Engineer: The target is an MD-2-related lipid-recognition domain-containing protein from hard ticks (Ixodidae): MRRYSITFLPLLLMSACGAQKLLTLEECKDEKSPGFKNVTISPCDKDPCVIKTGDKYNVTFYAEATDDADYLMVTTLDQQHTDTTNVQSAHSISCHFLDIPCNVTKGEVFRGSVTLRILSAFVPGNVTYELEVGNDKATFACGVTKLIVE

The starting design is a 94-residue minibinder: GGKMKRIVLSVLLKKQKAADKLVKQVLKFAKKNPGTPVDDISIQQDNGKYLVNVTGIVNLEKFQEYMEDVLSGKTPESVPKEDIVNFKWKVEEQ

Computed backbone of the complex, before any changes:
């Protein structure tokens, strides 16, 4: 009884806590770049994803390398423009500080992850979230989606 | 050499287009320098002007040389000087 009870409990907790959501991303407007193969965010149960400012979310992506690379950068840009708010927040973080490979071969599909945290300067409403992976020579993937700050 | 330091760069600009250009320029710099992550870039509207704050980890000596080049006009892709109201930077304490 005791061993069986412990086994069931971890399985139930994983089912309840494992919510993640495939995000719908559009092309980035300013450049001709490939899209991501897959982008998910956790915890999230809607598209557009509903975000609490200050909370941390995990964004996981898959992308294809269009050339060989010996380093990668992930760039994120959050934007909100309302009647009373004009806020942007951007980050550019190298593979040395992220869960992402630094070396990739042309044609390789690779996985990466980055933390999403919307700052408290953003107010309730729509926020544009842009995600990009590449380096100074090439952008391997870029996509933009809408988030909803509550 | 030089030691890696967390810095905060603050630029007050007259136009949103100039602030957007500065953000793109900082992101371009970070792509070329993979050892210098940008923790945050923010733009806030302030009394009809645009305050850009950049927080990142830089090699302090290289950052100072770069800022001297920007201020002296040696960097042709710099935000036009007439669009800058004021500008400062500091080492953030740990």
């Amino acid at each position: 009884m005791r061993r069986y009870s412990i086994t069931f409990l971890p399985l139930l907790l994983m089912s309840a806590c494992g919510a993640q959501k495939l995000l719908t991303l559009e092309e980035c407007k300013d450049e001709k770049s490939p899209g991501f193969k897959n982008v998910t965010i956790s915890p999230c149960d809607k598209d557009p994803c509903v975000i609490k400012t200050g909370d941390k979310y995990n964004v996981t992506f898959y992308a294809e390398a269009t050339d060989d690379a010996d380093y990668l950068m992930v760039t994120t840009l959050d934007q909100q423009h309302t009647d009373t708010t004009n806020v942007q927040s951007a980050h550019s973080i190298s593979c040395h500080f992220l869960d992402i490979p630094c070396n990739v071969t042309k044609g390789e599909v690779f996985r990466g992850s980055v933390t999403l945290r919307i700052l408290s300067a953003f107010v309730p409403g729509n926020v544009t979230y842009e995600l990009e992976v590449g380096n100074d020579k090439a952008t391997f993937a870029c996509g933009v989606t809408k988030l909803i700050v509550e | 050499g030089g030691k890696m330091k967390r810095i905060v760069l603050s630029v007050l600009l007259k136009k949103q287009k100039a602030a957007d250009k500065l953000v793109k320029q900082v992101l371009k710099f970070a792509k070329k320098n993979p050892g210098t992550p940008v923790d945050d870039i923010s733009i806030q509207q302030d009394n009809g002007k645009y305050l850009v704050n950049v927080t990142g980890i830089v090699n302090l000596e290289k950052f100072q040389e770069y800022m001297e080049d920007v201020l002296s006009g040696k960097t042709p892709e710099s935000v036009p000087k007439e669009d800058i109201v004021n500008f400062k930077w500091k080492v953030e304490e740990q």

Where do they meet?

Analyst: Binder strand 2 pairs with the target strand around Q88, A90 and S92, while binder helix 1 lies against target T75, A90 and D136. All structures and binding changes here are computed, with no confirmation by measurement.

Engineer: Each step makes replacements in the best binder so far, the parent. In the model, does D39H tighten or loosen the complex?

Analyst: It loosens the modelled complex. In the parent, D39 on strand 2 makes a backbone hydrogen bond to target H91. The variant cannot be placed reliably, so its contacts offer no explanation.

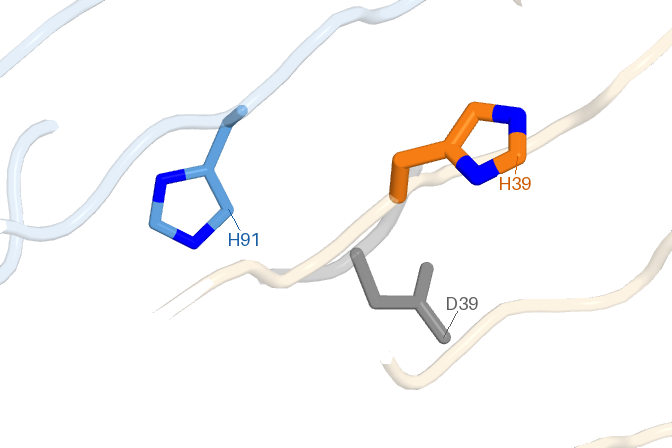
D39H beside target H91, with the old side chain gray, the new one orange and the target blue. Here and below, any dashes link polar atoms that lie close in one sampled model; the text counts only contacts that most of the models share.

Engineer: Does I41E/I43Y tend to improve or spoil binding?

Analyst: It tends to spoil predicted binding, leaving no dependable pose. These strand 2 isoleucines pair with and rest against target A90 and Q88, respectively. Losing two branched, strand-favouring side chains may undermine that pairing.

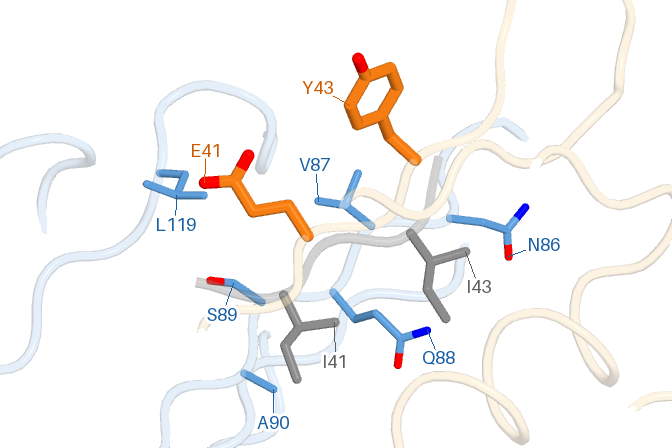
I41E/I43Y with target N86 through A90 and L119.

Engineer: Is binding diminished in the G35N/P37A variant?

Analyst: No, it is predicted to be about the same. In the binder loop, N35 grazes target S94, H96 and F97, where glycine has no steady contact. A37 meets target F97 as proline does, and binder T36 gains backbone pairing with target S94. The starting design remains the parent.

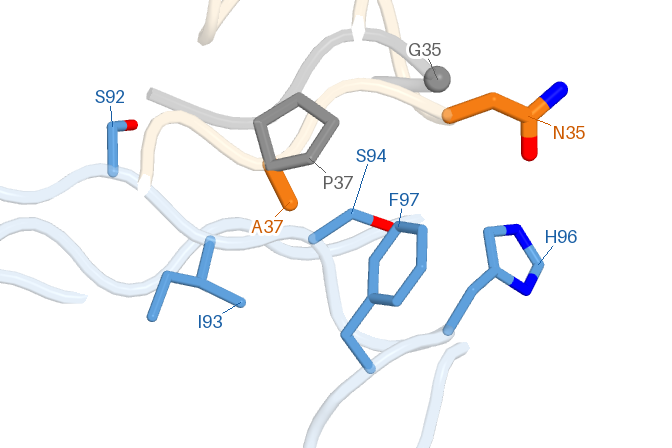
G35N/P37A near target S94, H96 and F97.

Engineer: Does D39H/D40V favour binding or disfavour it?

Analyst: It strongly favours predicted binding, and this becomes the parent. Binder H39 takes over D40's hydrogen bond to target S89 and its packing against H91. Backbone pairing with target A90 passes from binder I41 to V40, and I41 now meets target L119.

The strand thus appears to slide by one residue, plausibly helped by valine suiting a strand better than aspartate. D39H alone fares worse, so D40V matters, but whether it suffices alone is unknown.

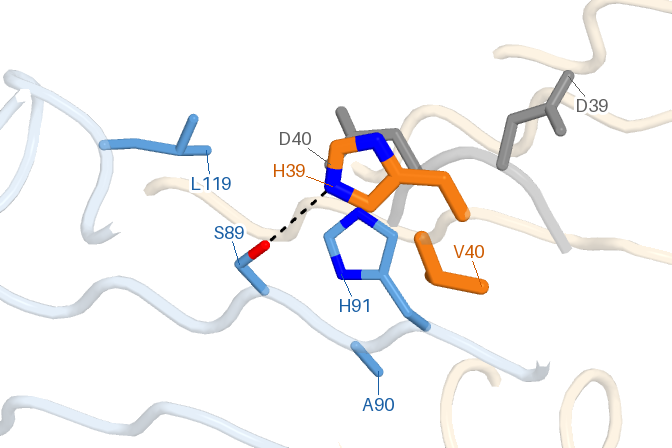
D39H/D40V with target S89, A90, H91 and L119, the old binder laid onto the new pose.

Engineer: Does K31N tighten or loosen the complex?

Analyst: It greatly loosens the modelled complex. On helix 1, K31 lies against target M73, N135 and D136, forms a salt bridge with E132 and hydrogen-bonds to T139. Asparagine engages only target D136, probably being too short to span this patch.

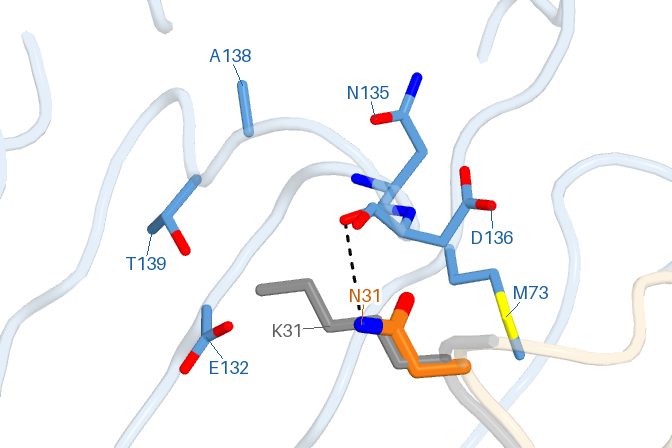
K31N among target M73, E132, N135, D136 and T139.

Engineer: Does D20A/I43L improve or spoil binding?

Analyst: It is predicted to spoil it. On helix 1, alanine gives up D20's hydrogen bond to target Q88. Binder L43 settles against target V87, which isoleucine only brushes. The added packing may not repay the lost bond, though the replacements are not separated.

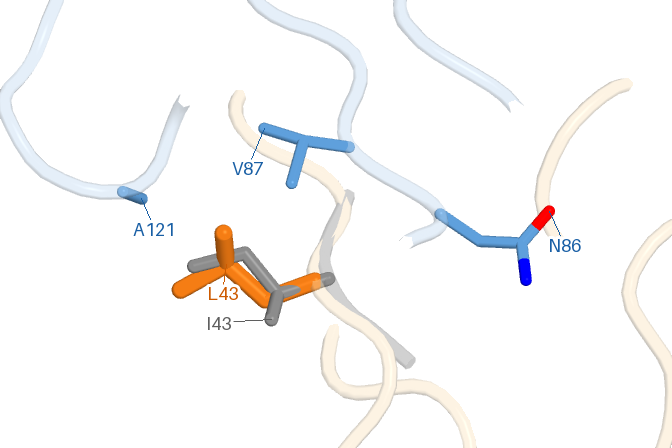
I43L beside target N86, V87 and A121.

Engineer: Is binding diminished with G35N alone?

Analyst: No, computed binding is about level, and the parent stays. The loop glycine's backbone hydrogen bond to target Y71 gives way to glancing contacts with target S94, H96 and F97, apparently an even exchange.

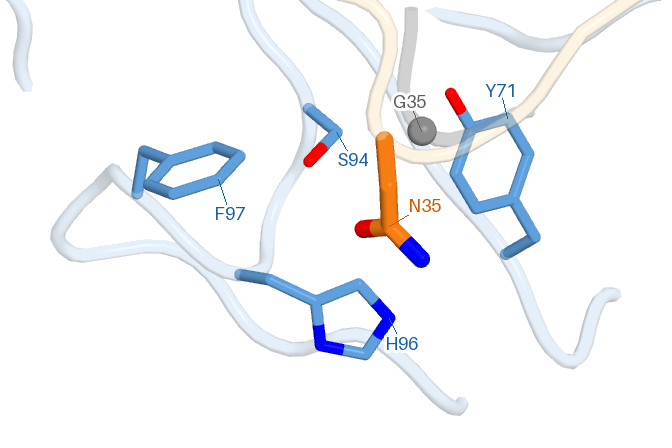
G35N with target Y71, S94, H96 and F97.

Engineer: Does D20E/V40A favour binding or disfavour it?

Analyst: It strongly disfavours it in the model. The longer E20 loses aspartate's hydrogen bond to target Q88, and A40 loses backbone pairing with target A90. Binder K31 also leaves target N135 and T139, and new packing elsewhere does not compensate. Alanine's weaker strand preference may contribute.

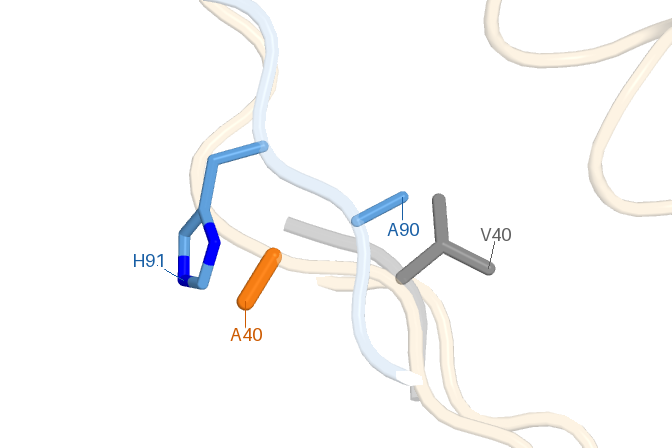
V40A by target A90 and H91, the old binder laid onto the new pose.

Engineer: Does Q16R/S42H tighten or loosen the complex?

Analyst: It loosens the predicted complex sharply. On helix 1, R16 hydrogen-bonds to target H81, which glutamine only skims. On strand 2, H42 keeps the pairing with target Q88 and bonds to target N86, while binder Q44 loses its bond there. Histidine may displace a better partner, but the contacts hardly explain so large a drop.

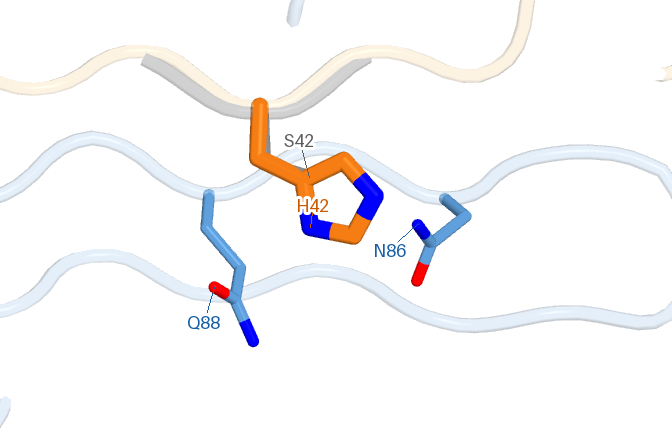
S42H next to target N86 and Q88.

Engineer: Does P34V/I41K tend to improve or spoil binding?

Analyst: It tends to spoil modelled binding. In the loop, V34 retains proline's contact with target Y71. Binder K41 still meets target L119 and adds S89. The cost may lie in putting a charge beside leucine, or in losing proline's rigidity.

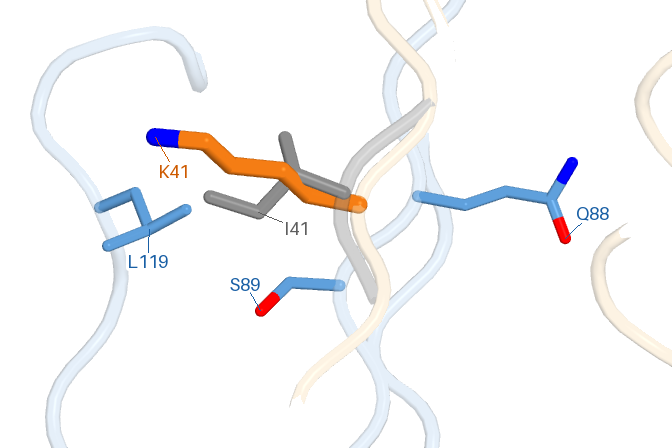
I41K with target Q88, S89 and L119.

Engineer: Is binding diminished in the K31M/K88D variant?

Analyst: No, predicted binding is enhanced, making this the parent. M31 gives up lysine's salt bridge but fits against target M73, E132, G134 and N135, with a backbone bond to D136. A long, flexible, uncharged chain seems to suit this patch. Binder K24 also gains salt bridges to target D30 and E130. Binder position 88, on strand 4, has no steady contact either way, but its charge reversal could still contribute.

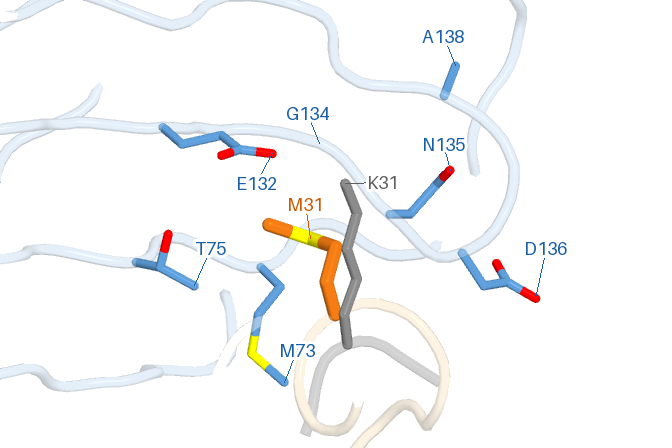
K31M among target M73, E132, G134, N135 and D136.

Engineer: Does M31I/K32E favour binding or disfavour it?

Analyst: The prediction strongly disfavours it. I31 loses methionine's contacts with target E132 and G134 and the backbone bond to D136, perhaps because it is shorter and branched. E32, like the lysine, only brushes target D136, but may repel it. Binder T36 and V38 also lose hydrogen bonds to target S92.

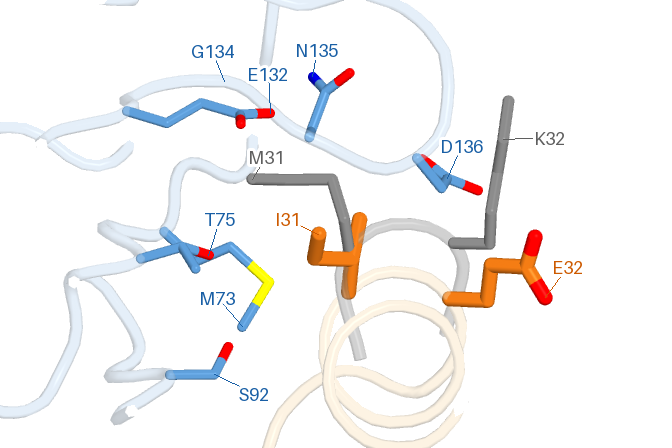
M31I/K32E with target M73, E132, G134 and D136.

Engineer: Does Q16N/L27S tighten or loosen the complex?

Analyst: The modelled complex is much looser. Both replacements shorten side chains on helix 1. N16 loses the hydrogen bond to target H81, and S27 scarcely reaches target T75 and A90, which leucine covers. Losing that nonpolar cover may unsettle the adjacent strand, where bonds to target H91 and S92 disappear.

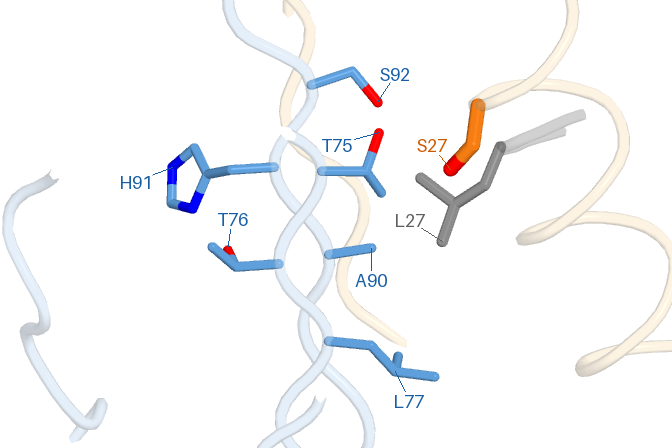
L27S facing target T75, A90 and S92.

Engineer: Does P34D/V40Y improve or spoil binding?

Analyst: It is expected to spoil it badly. D34 loses proline's packing against target Y71 and D136. Y40 keeps the backbone pairing with target A90 and adds packing there, yet binder T36, V38 and H39 lose hydrogen bonds to target S92 or H91. A slacker loop or a crowding ring could be responsible.

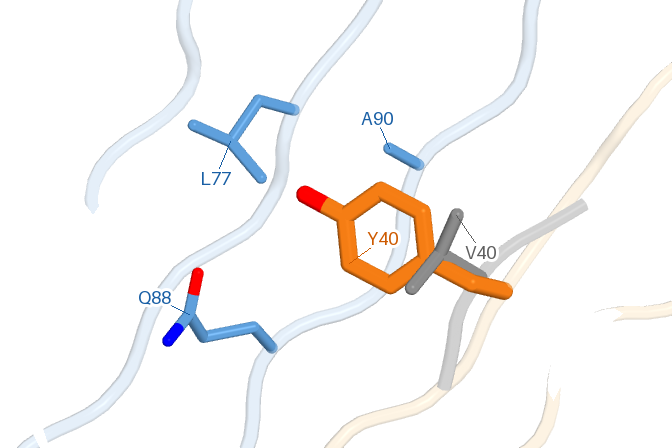
V40Y near target L77, Q88 and A90.

Engineer: Is binding diminished with P37A alone?

Analyst: No, it is enhanced in the model, and this becomes the parent. At the start of strand 2, proline only grazes target S92, whereas alanine nestles against target I93 and F97. Binder G35 gains a backbone bond to target S94, although K24's salt bridges go.

Removing the ring plausibly lets this segment settle closer. G35N/P37A makes little difference in the starting design, so the benefit may depend on the shifted strand or other surrounding residues.

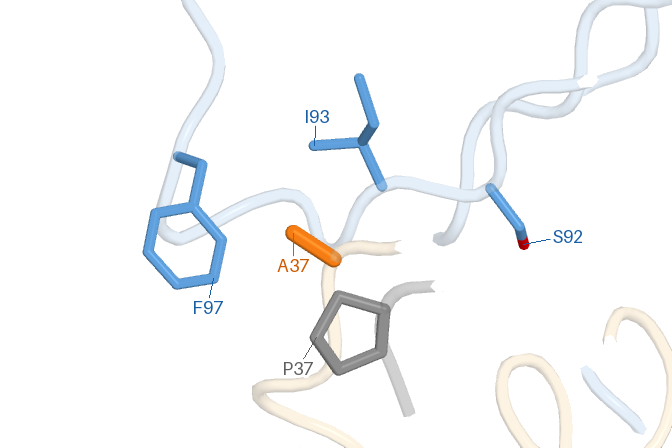
P37A beside target S92, I93 and F97.

Engineer: Does K32Y/G35D favour binding or disfavour it?

Analyst: Neither, the prediction suggests, so the parent stays. Y32 rests on target D136, which lysine hardly reaches. D35 hydrogen-bonds to target H96 in place of glycine's backbone bond to S94. New contacts need not bring a net gain.

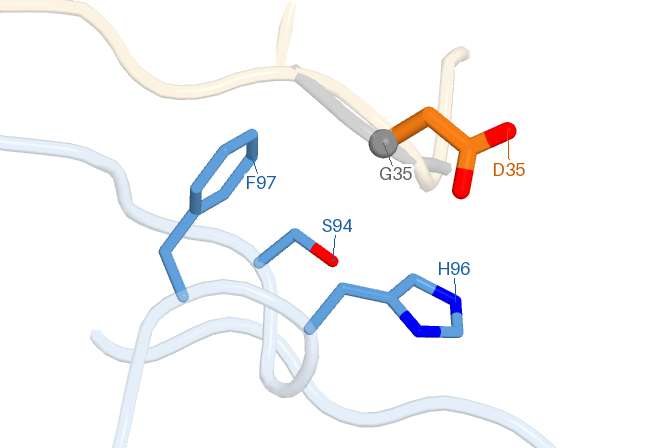
G35D with target S94, H96 and F97.

Engineer: Does L27I tighten or loosen the complex?

Analyst: Neither; modelled binding is essentially unchanged, and leucine stays. Isoleucine keeps the helix's contact with target A90 and adds S92, suggesting that either nonpolar shape fits here.

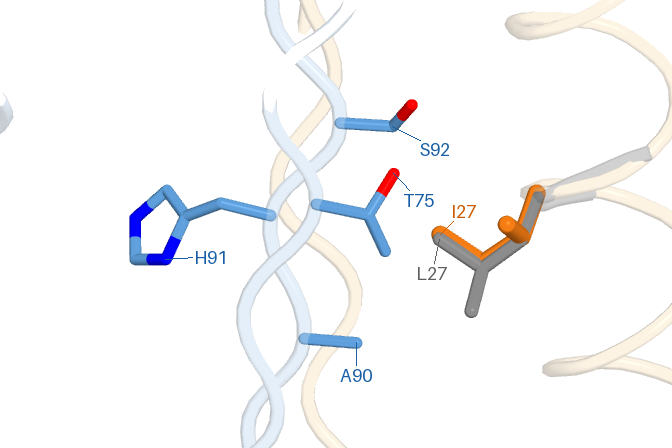
L27I facing target T75, A90 and S92.

Engineer: Does P34W/V40H tend to improve or spoil binding?

Analyst: It spoils predicted binding severely. In the parent, P34 lies against target Y71 and V40 pairs with target A90. The larger rings may not fit, but without a reliable pose for the variant that is conjecture.

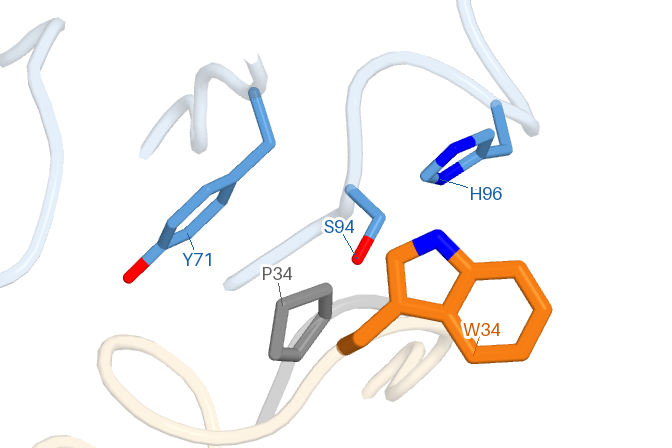
P34W near target Y71, S94 and H96, the variant laid onto the parent's pose.

Engineer: Which design is best overall?

Analyst: The one carrying K31M/P37A/D39H/D40V/K88D, which has a confidently modelled interface and is predicted to bind far better than the start: GGKMKRIVLSVLLKKQKAADKLVKQVLKFAMKNPGTAVHVISIQQDNGKYLVNVTGIVNLEKFQEYMEDVLSGKTPESVPKEDIVNFDWKVEEQ

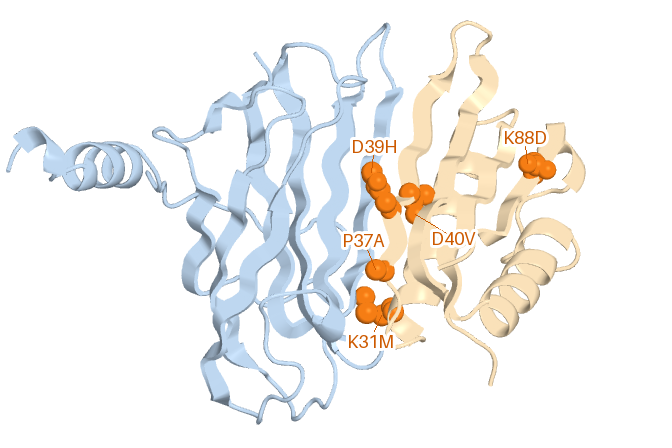
The whole final complex, with the target pale blue, the binder pale orange and side chains that differ from the start as orange spheres.

Engineer: What does this target want from a binder?

Analyst: The predictions favour an extended backbone pairing, with binder T36, V38, V40, S42 and Q44 bonded to target S94, S92, A90, Q88 and N86, respectively. Along it, they favour a small alanine at 37 against target I93 and F97, histidine at 39 beside target S89 and H91, strand-forming valine at 40, and a nonpolar residue at 41 against target L119.

On the binder's helix and loop, they favour aspartate at 20 for target Q88, leucine or isoleucine at 27 over target A90, flexible methionine at 31 by target M73, and proline at 34 against target Y71. Binder position 35 appears tolerant.

They argue against short or branched residues at 31, serine at 27, charge at 41, alanine or rings at 40, and replacing P34. Most of those warnings come from paired replacements, so the share of each position remains uncertain.